The binder covers a patch of a Terrabacteria group ribonuclease P protein component where strands meet proline-rich loops. This surface mixes nonpolar side chains with exposed backbone and scattered charges, and the 86-residue minibinder lays two helices across it.

Target sequence: MIARRFRLHRDGDVRRVRARGKVSAHKALIARILPNDLQPPQNRYTVIAGKKVGKAVQRNRLKRLTREALRCYHPWILPGHDIVLVCRGTVEEMPDLTHAQRSLHRILTRAELWSIPPGQPDGPPAPGSPVESGWSTPLAGAELAPAGEPAP

Starting binder sequence: MSEYERVLRNLRGVFHGAARFAVRFADGDLERALRRIRRNAEGYVEMWIARYAPELSPEDQERLRQAKDELLREAEELIRELMAAQ

Folding the sequences together gives this model.
């Protein structure tokens, strides 16, 4: 699940990104990337899987893997962009998180969207590496977990 | 290298990456690219401190904020260089 503050969900915004975004693609994934005007600079994402890539179960799995790969790399993606990721391959082509990470890593590298380049200290992890970072990045204050709420 | 120097190096990378991206969407319009980087500069610094440098001393955080104008100037120069090469 993409955290609410990073969701690109308005149909008009998604259509604009799909129409005007610059393309970066690798294997099962295509990205359309368009600068936005949010202040402070912030990325927004949506993930799409059309009927051509499979039935509902396969499409849901492709979207889940792609969102998890986004969660892994989000802290290293240059802020200020609306990004639409389209799953164009099947679960055979992208069967697990490592494959999704590999494709997204290549997409971001070709698009020059890394805030810190791969292979440098503090840079993004290699595909397949365990990653603890994600949507819970403090930007304007400490993240608060409700004391009485069960762990998610 | 000090923790401040490491964080500053990484923040410089953000400004330079933003400059390259601004050029790619400027459609040859130099002022459009410059306006984008100028508008976002303070936000890059504040987001970077909040996300990656909350453990720096208040003095070092202020040093980062004071570096904004230099980093912006570098980014503007990079935009001009890239546009001139097109």
């Amino acid at each position: 699940m993409i955290a609410r503050r990073f969701r690109l969900h308005r149909d008009g915004d998604v259509r604009r990104v799909r129409a005007r975004g610059k393309v970066s693609a690798h294997k099962a994934l295509i990205a359309r990337i368009l600068p936005n005007d949010l202040q402070p600079p912030q990325n927004r994402y949506t993930v799409i899987a059309g009927k051509k890539v499979g039935k509902a179960v396969q499409r849901n799995r492709l979207k889940r893997l792609t969102r998890e790969a986004l969660r892994c790399y989000h802290p290293w993606i240059l802020p200020g962009h609306d990004i639409v990721l389209v799953c164009r391959g099947t679960v055979e082509e992208m069967p697990d998180l490592t494959h999704a990470q590999r494709s997204l890593h290549r997409i971001l590298t070709r698009a020059e969207l890394w805030s810190i380049p791969p292979g440098q200290p503090d840079g993004p992890p290699a595909p397949g590496s365990p990653v603890e970072s994600g949507w819970s990045t403090p930007l304007a204050g400490a993240e608060l977990a409700p004391a009485g709420e069960p762990a998610p | 290298m000090s923790e401040y120097e490491r964080v500053l190096r990484n923040l410089r990378g953000v400004f330079h990456g933003a400059a390259r991206f601004a050029v790619r969407f400027a459609d040859g319009d130099l002022e459009r690219a410059l306006r984008r980087i100028r508008r976002n500069a303070e936000g890059y610094v504040e987001m970077w401190i909040a996300r990656y440098a909350p453990e720096l001393s208040p003095e070092d955080q202020e040093r980062l904020r004071q570096a904004k104008d230099e980093l912006l100037r570098e980014a503007e120069e990079l935009i001009r260089e890239l546009m001139a090469a097109q």

All structures and binding changes here are computed rather than measured, and reflect how a model that predicts structures rates each variant's interface. Each variant is made from the baseline, the best design so far, and is compared with it.

What does R24→D do in the binder's first helix?

Prediction: This variant is predicted to bind worse. Arginine hydrogen-bonds to the backbone of target A111, whereas the short, negative aspartate forms a salt bridge with target K22. Binder R51 also gains contact with target P75, but these additions apparently do not replace what the long hydrogen-bond donor provides.

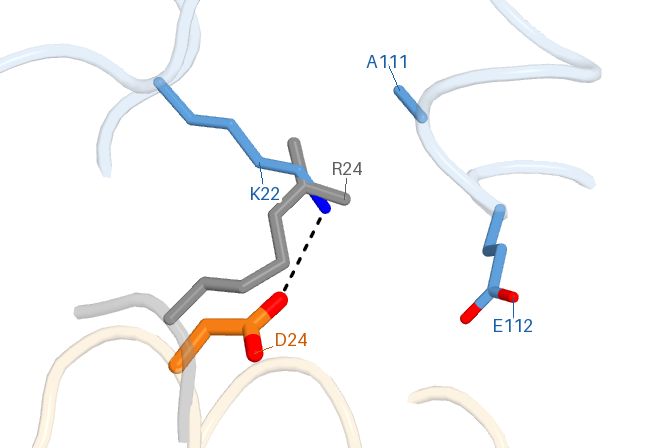
R24→D, with the old side chain in gray, the new one in orange and target K22, A111 and E112 in blue. Dashes in these pictures mark polar contacts in a single prediction; the text follows the consensus of the predictions, so the two can differ.

What happens with G17→S, on the same helix?

Prediction: The design is predicted to bind better, and it becomes the baseline. Glycine only grazes target L78, while serine makes a hydrogen bond to the backbone of target W114. The benefit may come from adding a polar contact with very little bulk.

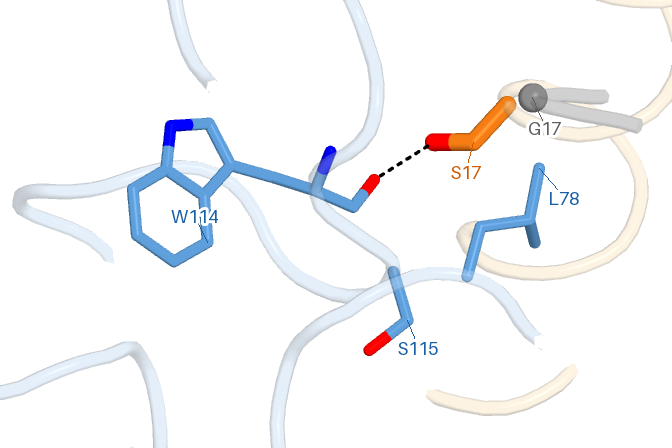
G17→S, shown with target L78, W114 and S115.

How does V14→S, a helical turn earlier, affect binding?

Prediction: Binding is predicted to be worse, so valine stays. Both residues rest against target S115, and the serine variant adds a hydrogen bond between the two backbones. New contacts also appear elsewhere, including a salt bridge from binder D27 to target K22. The contacts do not explain the decline, though valine's compact nonpolar shape may suit this spot.

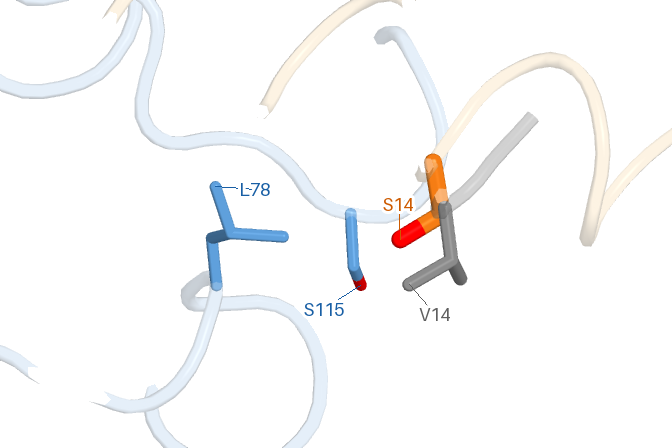
V14→S beside target L78 and S115.

What comes of A18→F in the first helix?

Prediction: With phenylalanine, the design is predicted to bind worse. The ring lies against target L78, as alanine does. Binder Y44 gains contacts with target L78 and P79, but binder R36 loses its hydrogen bonds to the backbone of target N36 and G80. The extra bulk may shift how the second helix sits.

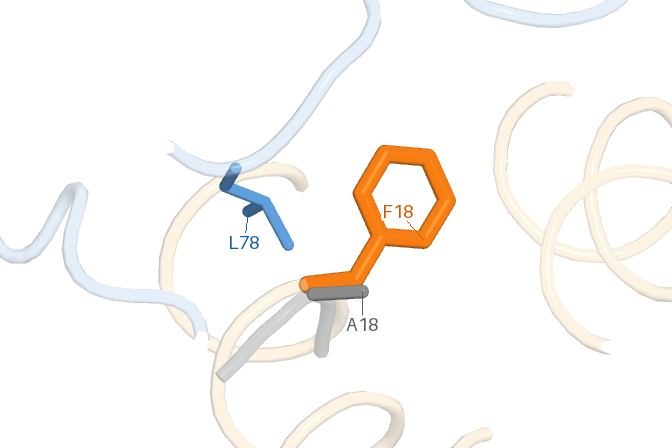
A18→F next to target L78.

Does R39→S, in the second helix, make a difference?

Prediction: It is predicted to bind about as well as the baseline, which is kept. Arginine lies against target D37 and forms a salt bridge with it, while serine merely brushes target Q39. That bridge seems to contribute little, as is common for charge pairs exposed to water.

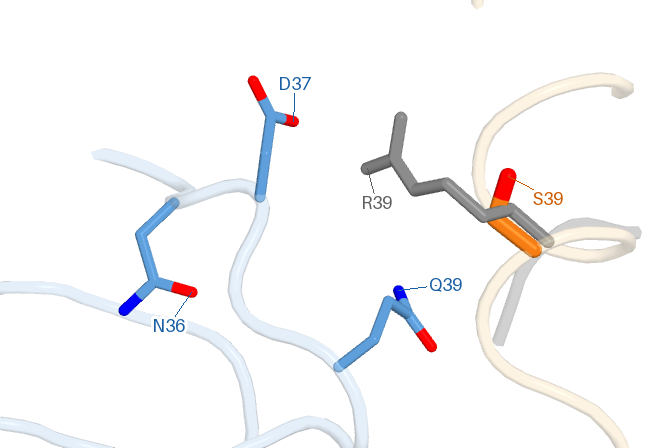
R39→S with target N36, D37 and Q39.

How does F25→I fare, near the end of the first helix?

Prediction: Worse binding is predicted. Phenylalanine spans target K22, L34 and P35, but isoleucine reaches only P35, and binder F21 loses its own contact with that proline. Despite some gains elsewhere, a branched side chain appears to cover this stretch less effectively than a flat ring.

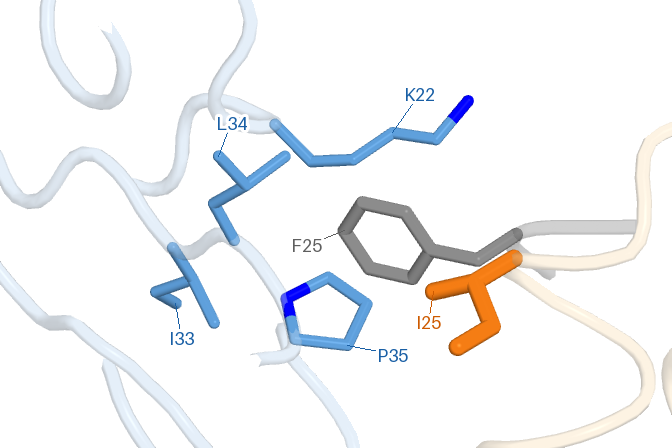
F25→I and target residues K22, I33, L34 and P35.

What is the effect of R51→W, late in the second helix?

Prediction: The tryptophan variant is predicted to bind worse. Arginine sits against target P138, whereas the ring settles on target S136 and T137. Binder R24 also loses its hydrogen bond to the backbone of target A111. Either the local rearrangement or that more distant loss could account for the result.

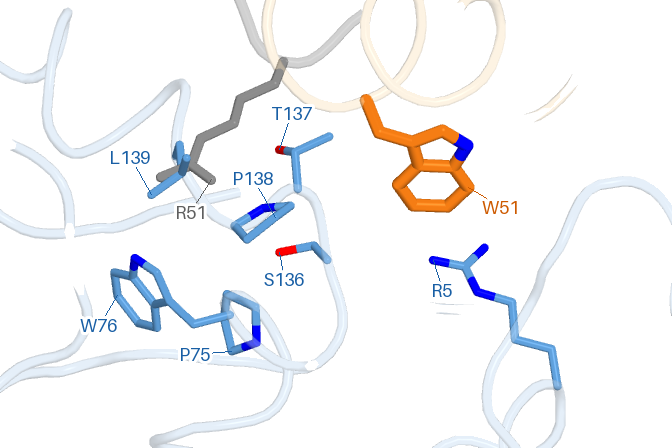
R51→W with target residues including S136, T137 and P138.

What if the mutation at binder position 24 is R24→Q?

Prediction: This design is predicted to bind worse, and arginine remains. Glutamine trades the contacts with target A111 for a backbone hydrogen bond with target K22, while binder Y44 loses contact with target P79. Both aspartate and glutamine give up the bond to target A111, which suggests that arginine's reach matters.

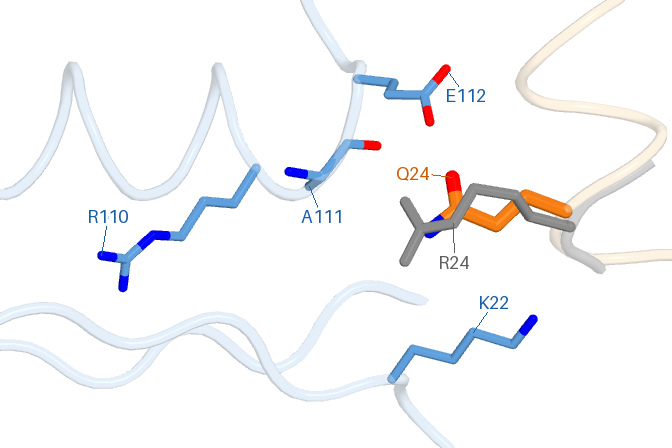
R24→Q among target K22, R110, A111 and E112.

How does the design respond to F21→W in the first helix?

Prediction: It is predicted to bind better, so W21 joins S17 in the baseline. Phenylalanine contacts target I33, P35, H81 and L113. Tryptophan keeps all but P35, extends to target K22, L78 and A111, and hydrogen-bonds to the backbone of target A111 and E112. A larger ring bearing an NH group plausibly suits a nonpolar site edged with backbone oxygens. Elsewhere, binder Y52 gains a hydrogen bond to target D122, while binder Y44 parts from target P79.

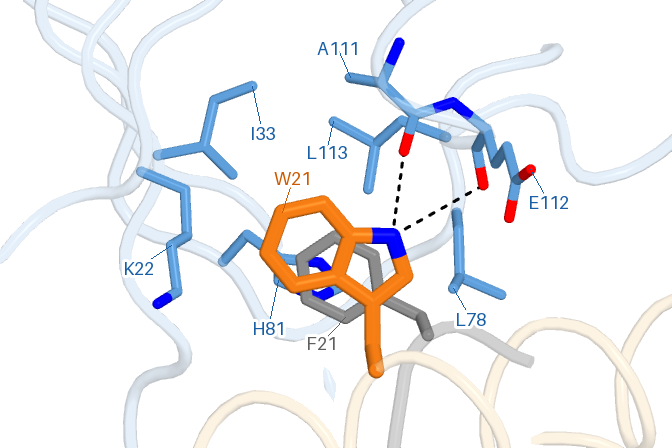
F21→W with target K22, I33, L78, H81, A111, E112 and L113.

What does N40→Q change in the middle of the second helix?

Prediction: Better binding is predicted, and the mutation is carried forward. Glutamine, one carbon longer, stays against target P41 but drops asparagine's hydrogen bond to target Q39. Binder W21 now meets target P35, and binder R24 lies against target K22 despite their like charges. The local contacts do not explain the gain, which may reflect a small resettling of the interface.

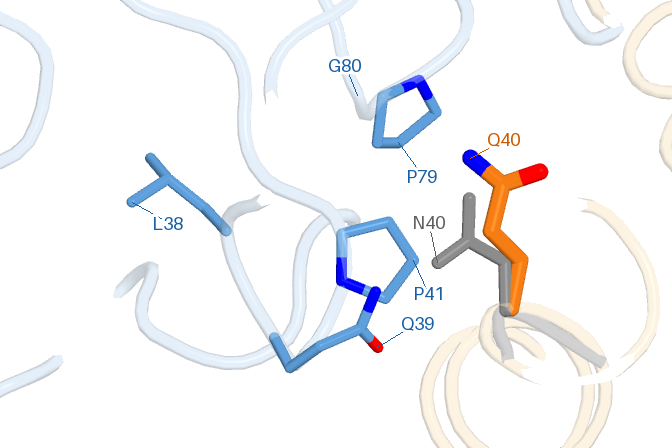
N40→Q alongside target L38, Q39, P41, P79 and G80.

What follows from M47→W, farther along that helix?

Prediction: The variant is predicted to bind far worse. Methionine touches target P40, P41, P79, L139 and A140, and of these tryptophan retains only P79. Binder Y52 also loses its contacts with target D122. A flexible chain can probably fit between these loops in a way that a broad, rigid ring cannot.

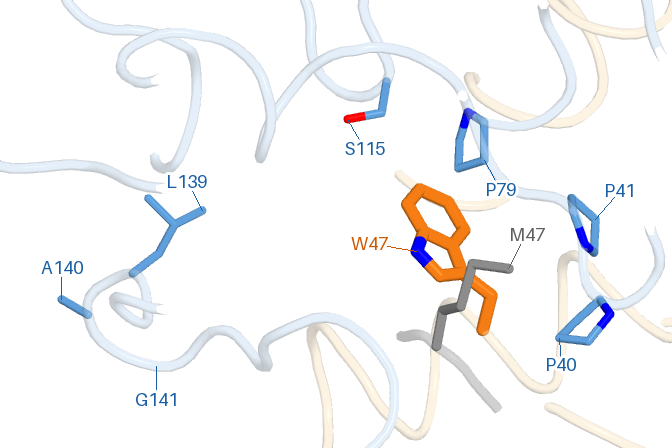
M47→W with target residues including P40, P41, P79, L139 and A140.

How does F25→L in the first helix compare with the baseline?

Prediction: Binding is predicted to be much worse. Like isoleucine, leucine keeps target P35 while losing target K22 and L34. Both replacements are hydrophobic, so the position seems to need the shape and reach of the aromatic ring as well.

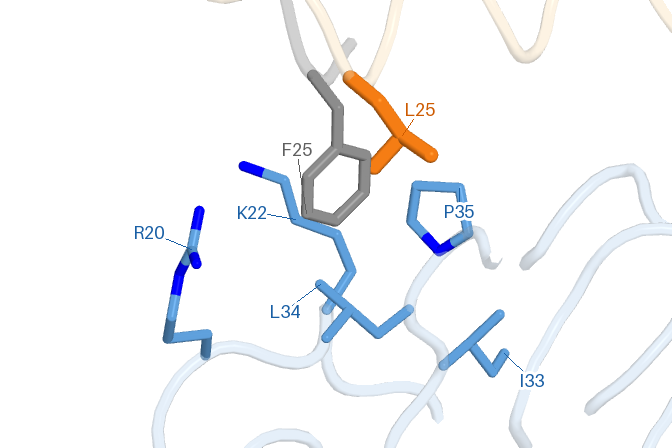
F25→L near target R20, K22, I33, L34 and P35.

What does A18→Y do at the first helix's interface?

Prediction: With tyrosine, the design is predicted to bind worse. Alanine only skims target L78 in this baseline, whereas tyrosine presses against it and hydrogen-bonds to the backbone of target P79. Binder R20 also gains a salt bridge with target E112. However, binder R36 loses its bond to the backbone of target G80, as it does with phenylalanine here, suggesting that either ring disturbs the neighboring helix.

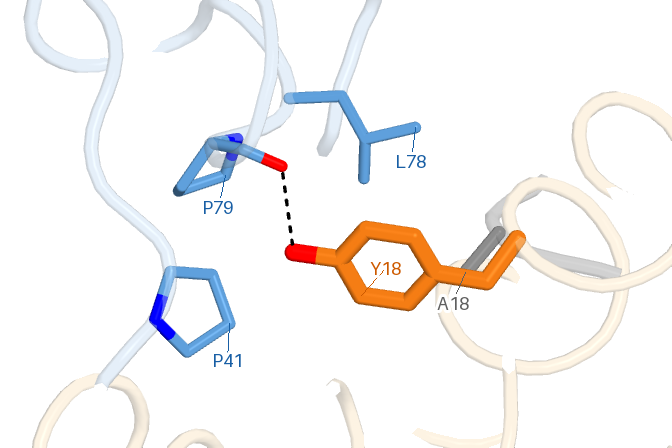
A18→Y beside target P41, L78 and P79.

What is the outcome of A50→N, toward the end of the second helix?

Prediction: Predicted binding is essentially unchanged, and the baseline keeps alanine. Either residue makes only glancing contact with target P138, although binder M47 loses touch with target P40 in the variant. The position probably lies too near the edge of the interface for this swap to count.

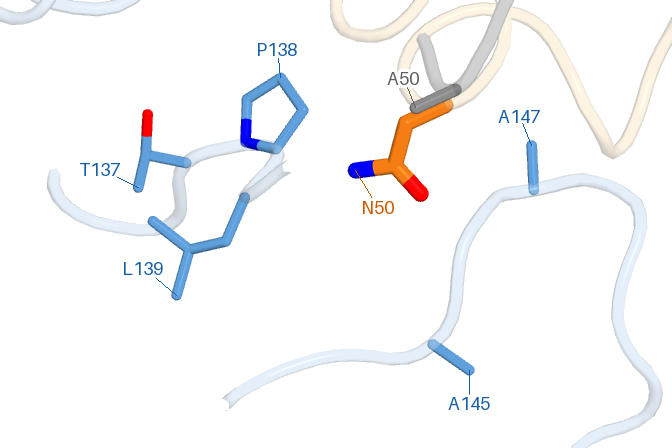
A50→N with target T137, P138, L139, A145 and A147.

How does V14→F play out in the first helix?

Prediction: This variant is predicted to bind far worse. Phenylalanine keeps valine's contact with target S115 and adds target L78 and P79. New hydrogen bonds form elsewhere, but binder Y44 loses target L78 and binder W21 loses target P35. The ring may crowd its neighbors, and together with the serine result this points to a preference for a modest nonpolar side chain.

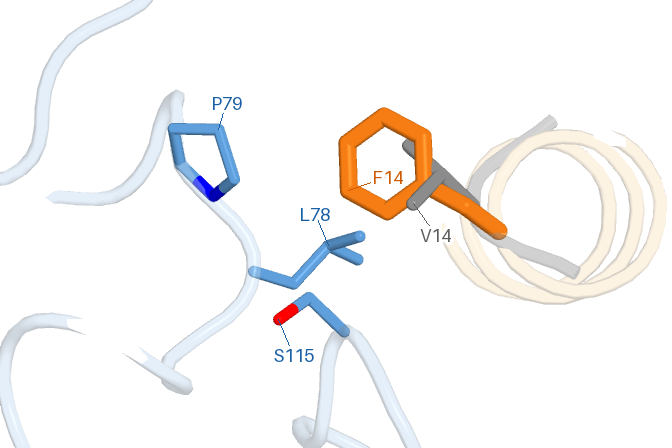
V14→F and target residues L78, P79 and S115.

What about R6→I, near the start of the first helix?

Prediction: Much worse binding is predicted. Arginine forms a salt bridge with target D122, while isoleucine finds no lasting contact with the target. Binder R24 also loses target K22, and binder M47 loses target P41. This charge pair may hold one end of the interface in place.

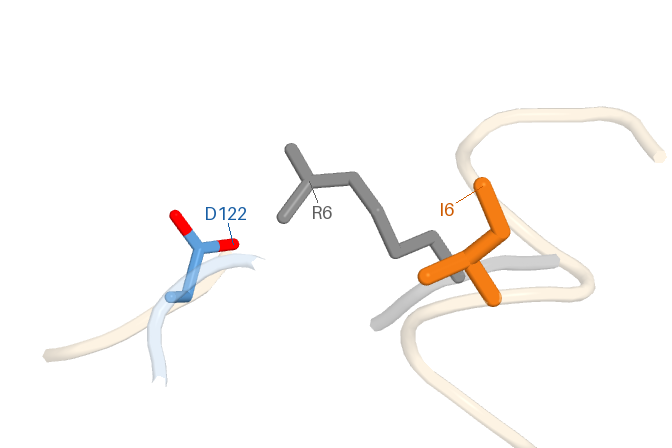
R6→I shown with target D122.

Which design comes out best overall?

The design carrying G17→S + F21→W + N40→Q does. It is predicted to bind far better than the starting binder, and its interface is modelled with confidence.

Final binder sequence: MSEYERVLRNLRGVFHSAARWAVRFADGDLERALRRIRRQAEGYVEMWIARYAPELSPEDQERLRQAKDELLREAEELIRELMAAQ

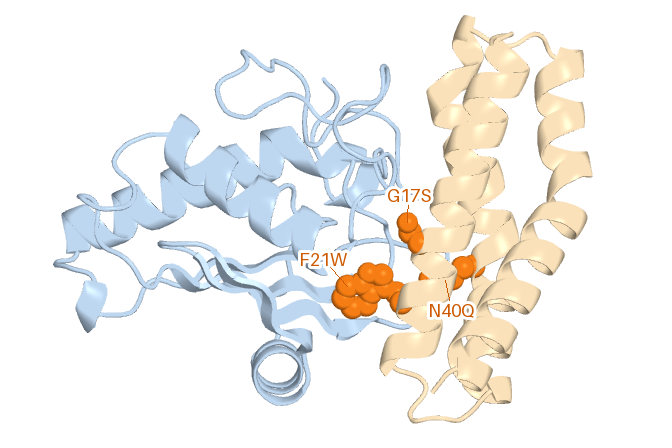
The whole final complex, with the target in pale blue, the binder in pale orange and the side chains from G17→S + F21→W + N40→Q as orange spheres.

What does this target want from a binder?

On the first helix, the predictions favor aromatic side chains at positions 21 and 25. Tryptophan at 21 combines packing around target I33, H81 and L113 with hydrogen bonds to the target backbone, and phenylalanine at 25 covers target K22, L34 and P35. Arginine is favored at 6, for its salt bridge with target D122, and at 24, for its bond to the backbone of target A111. Serine is preferred to glycine at 17, although in the final model it rests against target L78 without its earlier hydrogen bond.

On the second helix, the predictions favor glutamine at 40, against target P41, and flexible methionine at 47, among the target's loop prolines. Binder R36 and Y44 also grip these loops, though neither is tested by mutation. Serine at 39 and asparagine at 50 are tolerated without benefit.

The predictions argue against large rings at binder positions 14, 18, 47 and 51, serine at 14, branched aliphatic side chains at 25, and shorter replacements for the arginines at 6 and 24. Added contacts alone are a poor guide on this surface, since a side chain that touches more of the target can cost its neighbors their own contacts.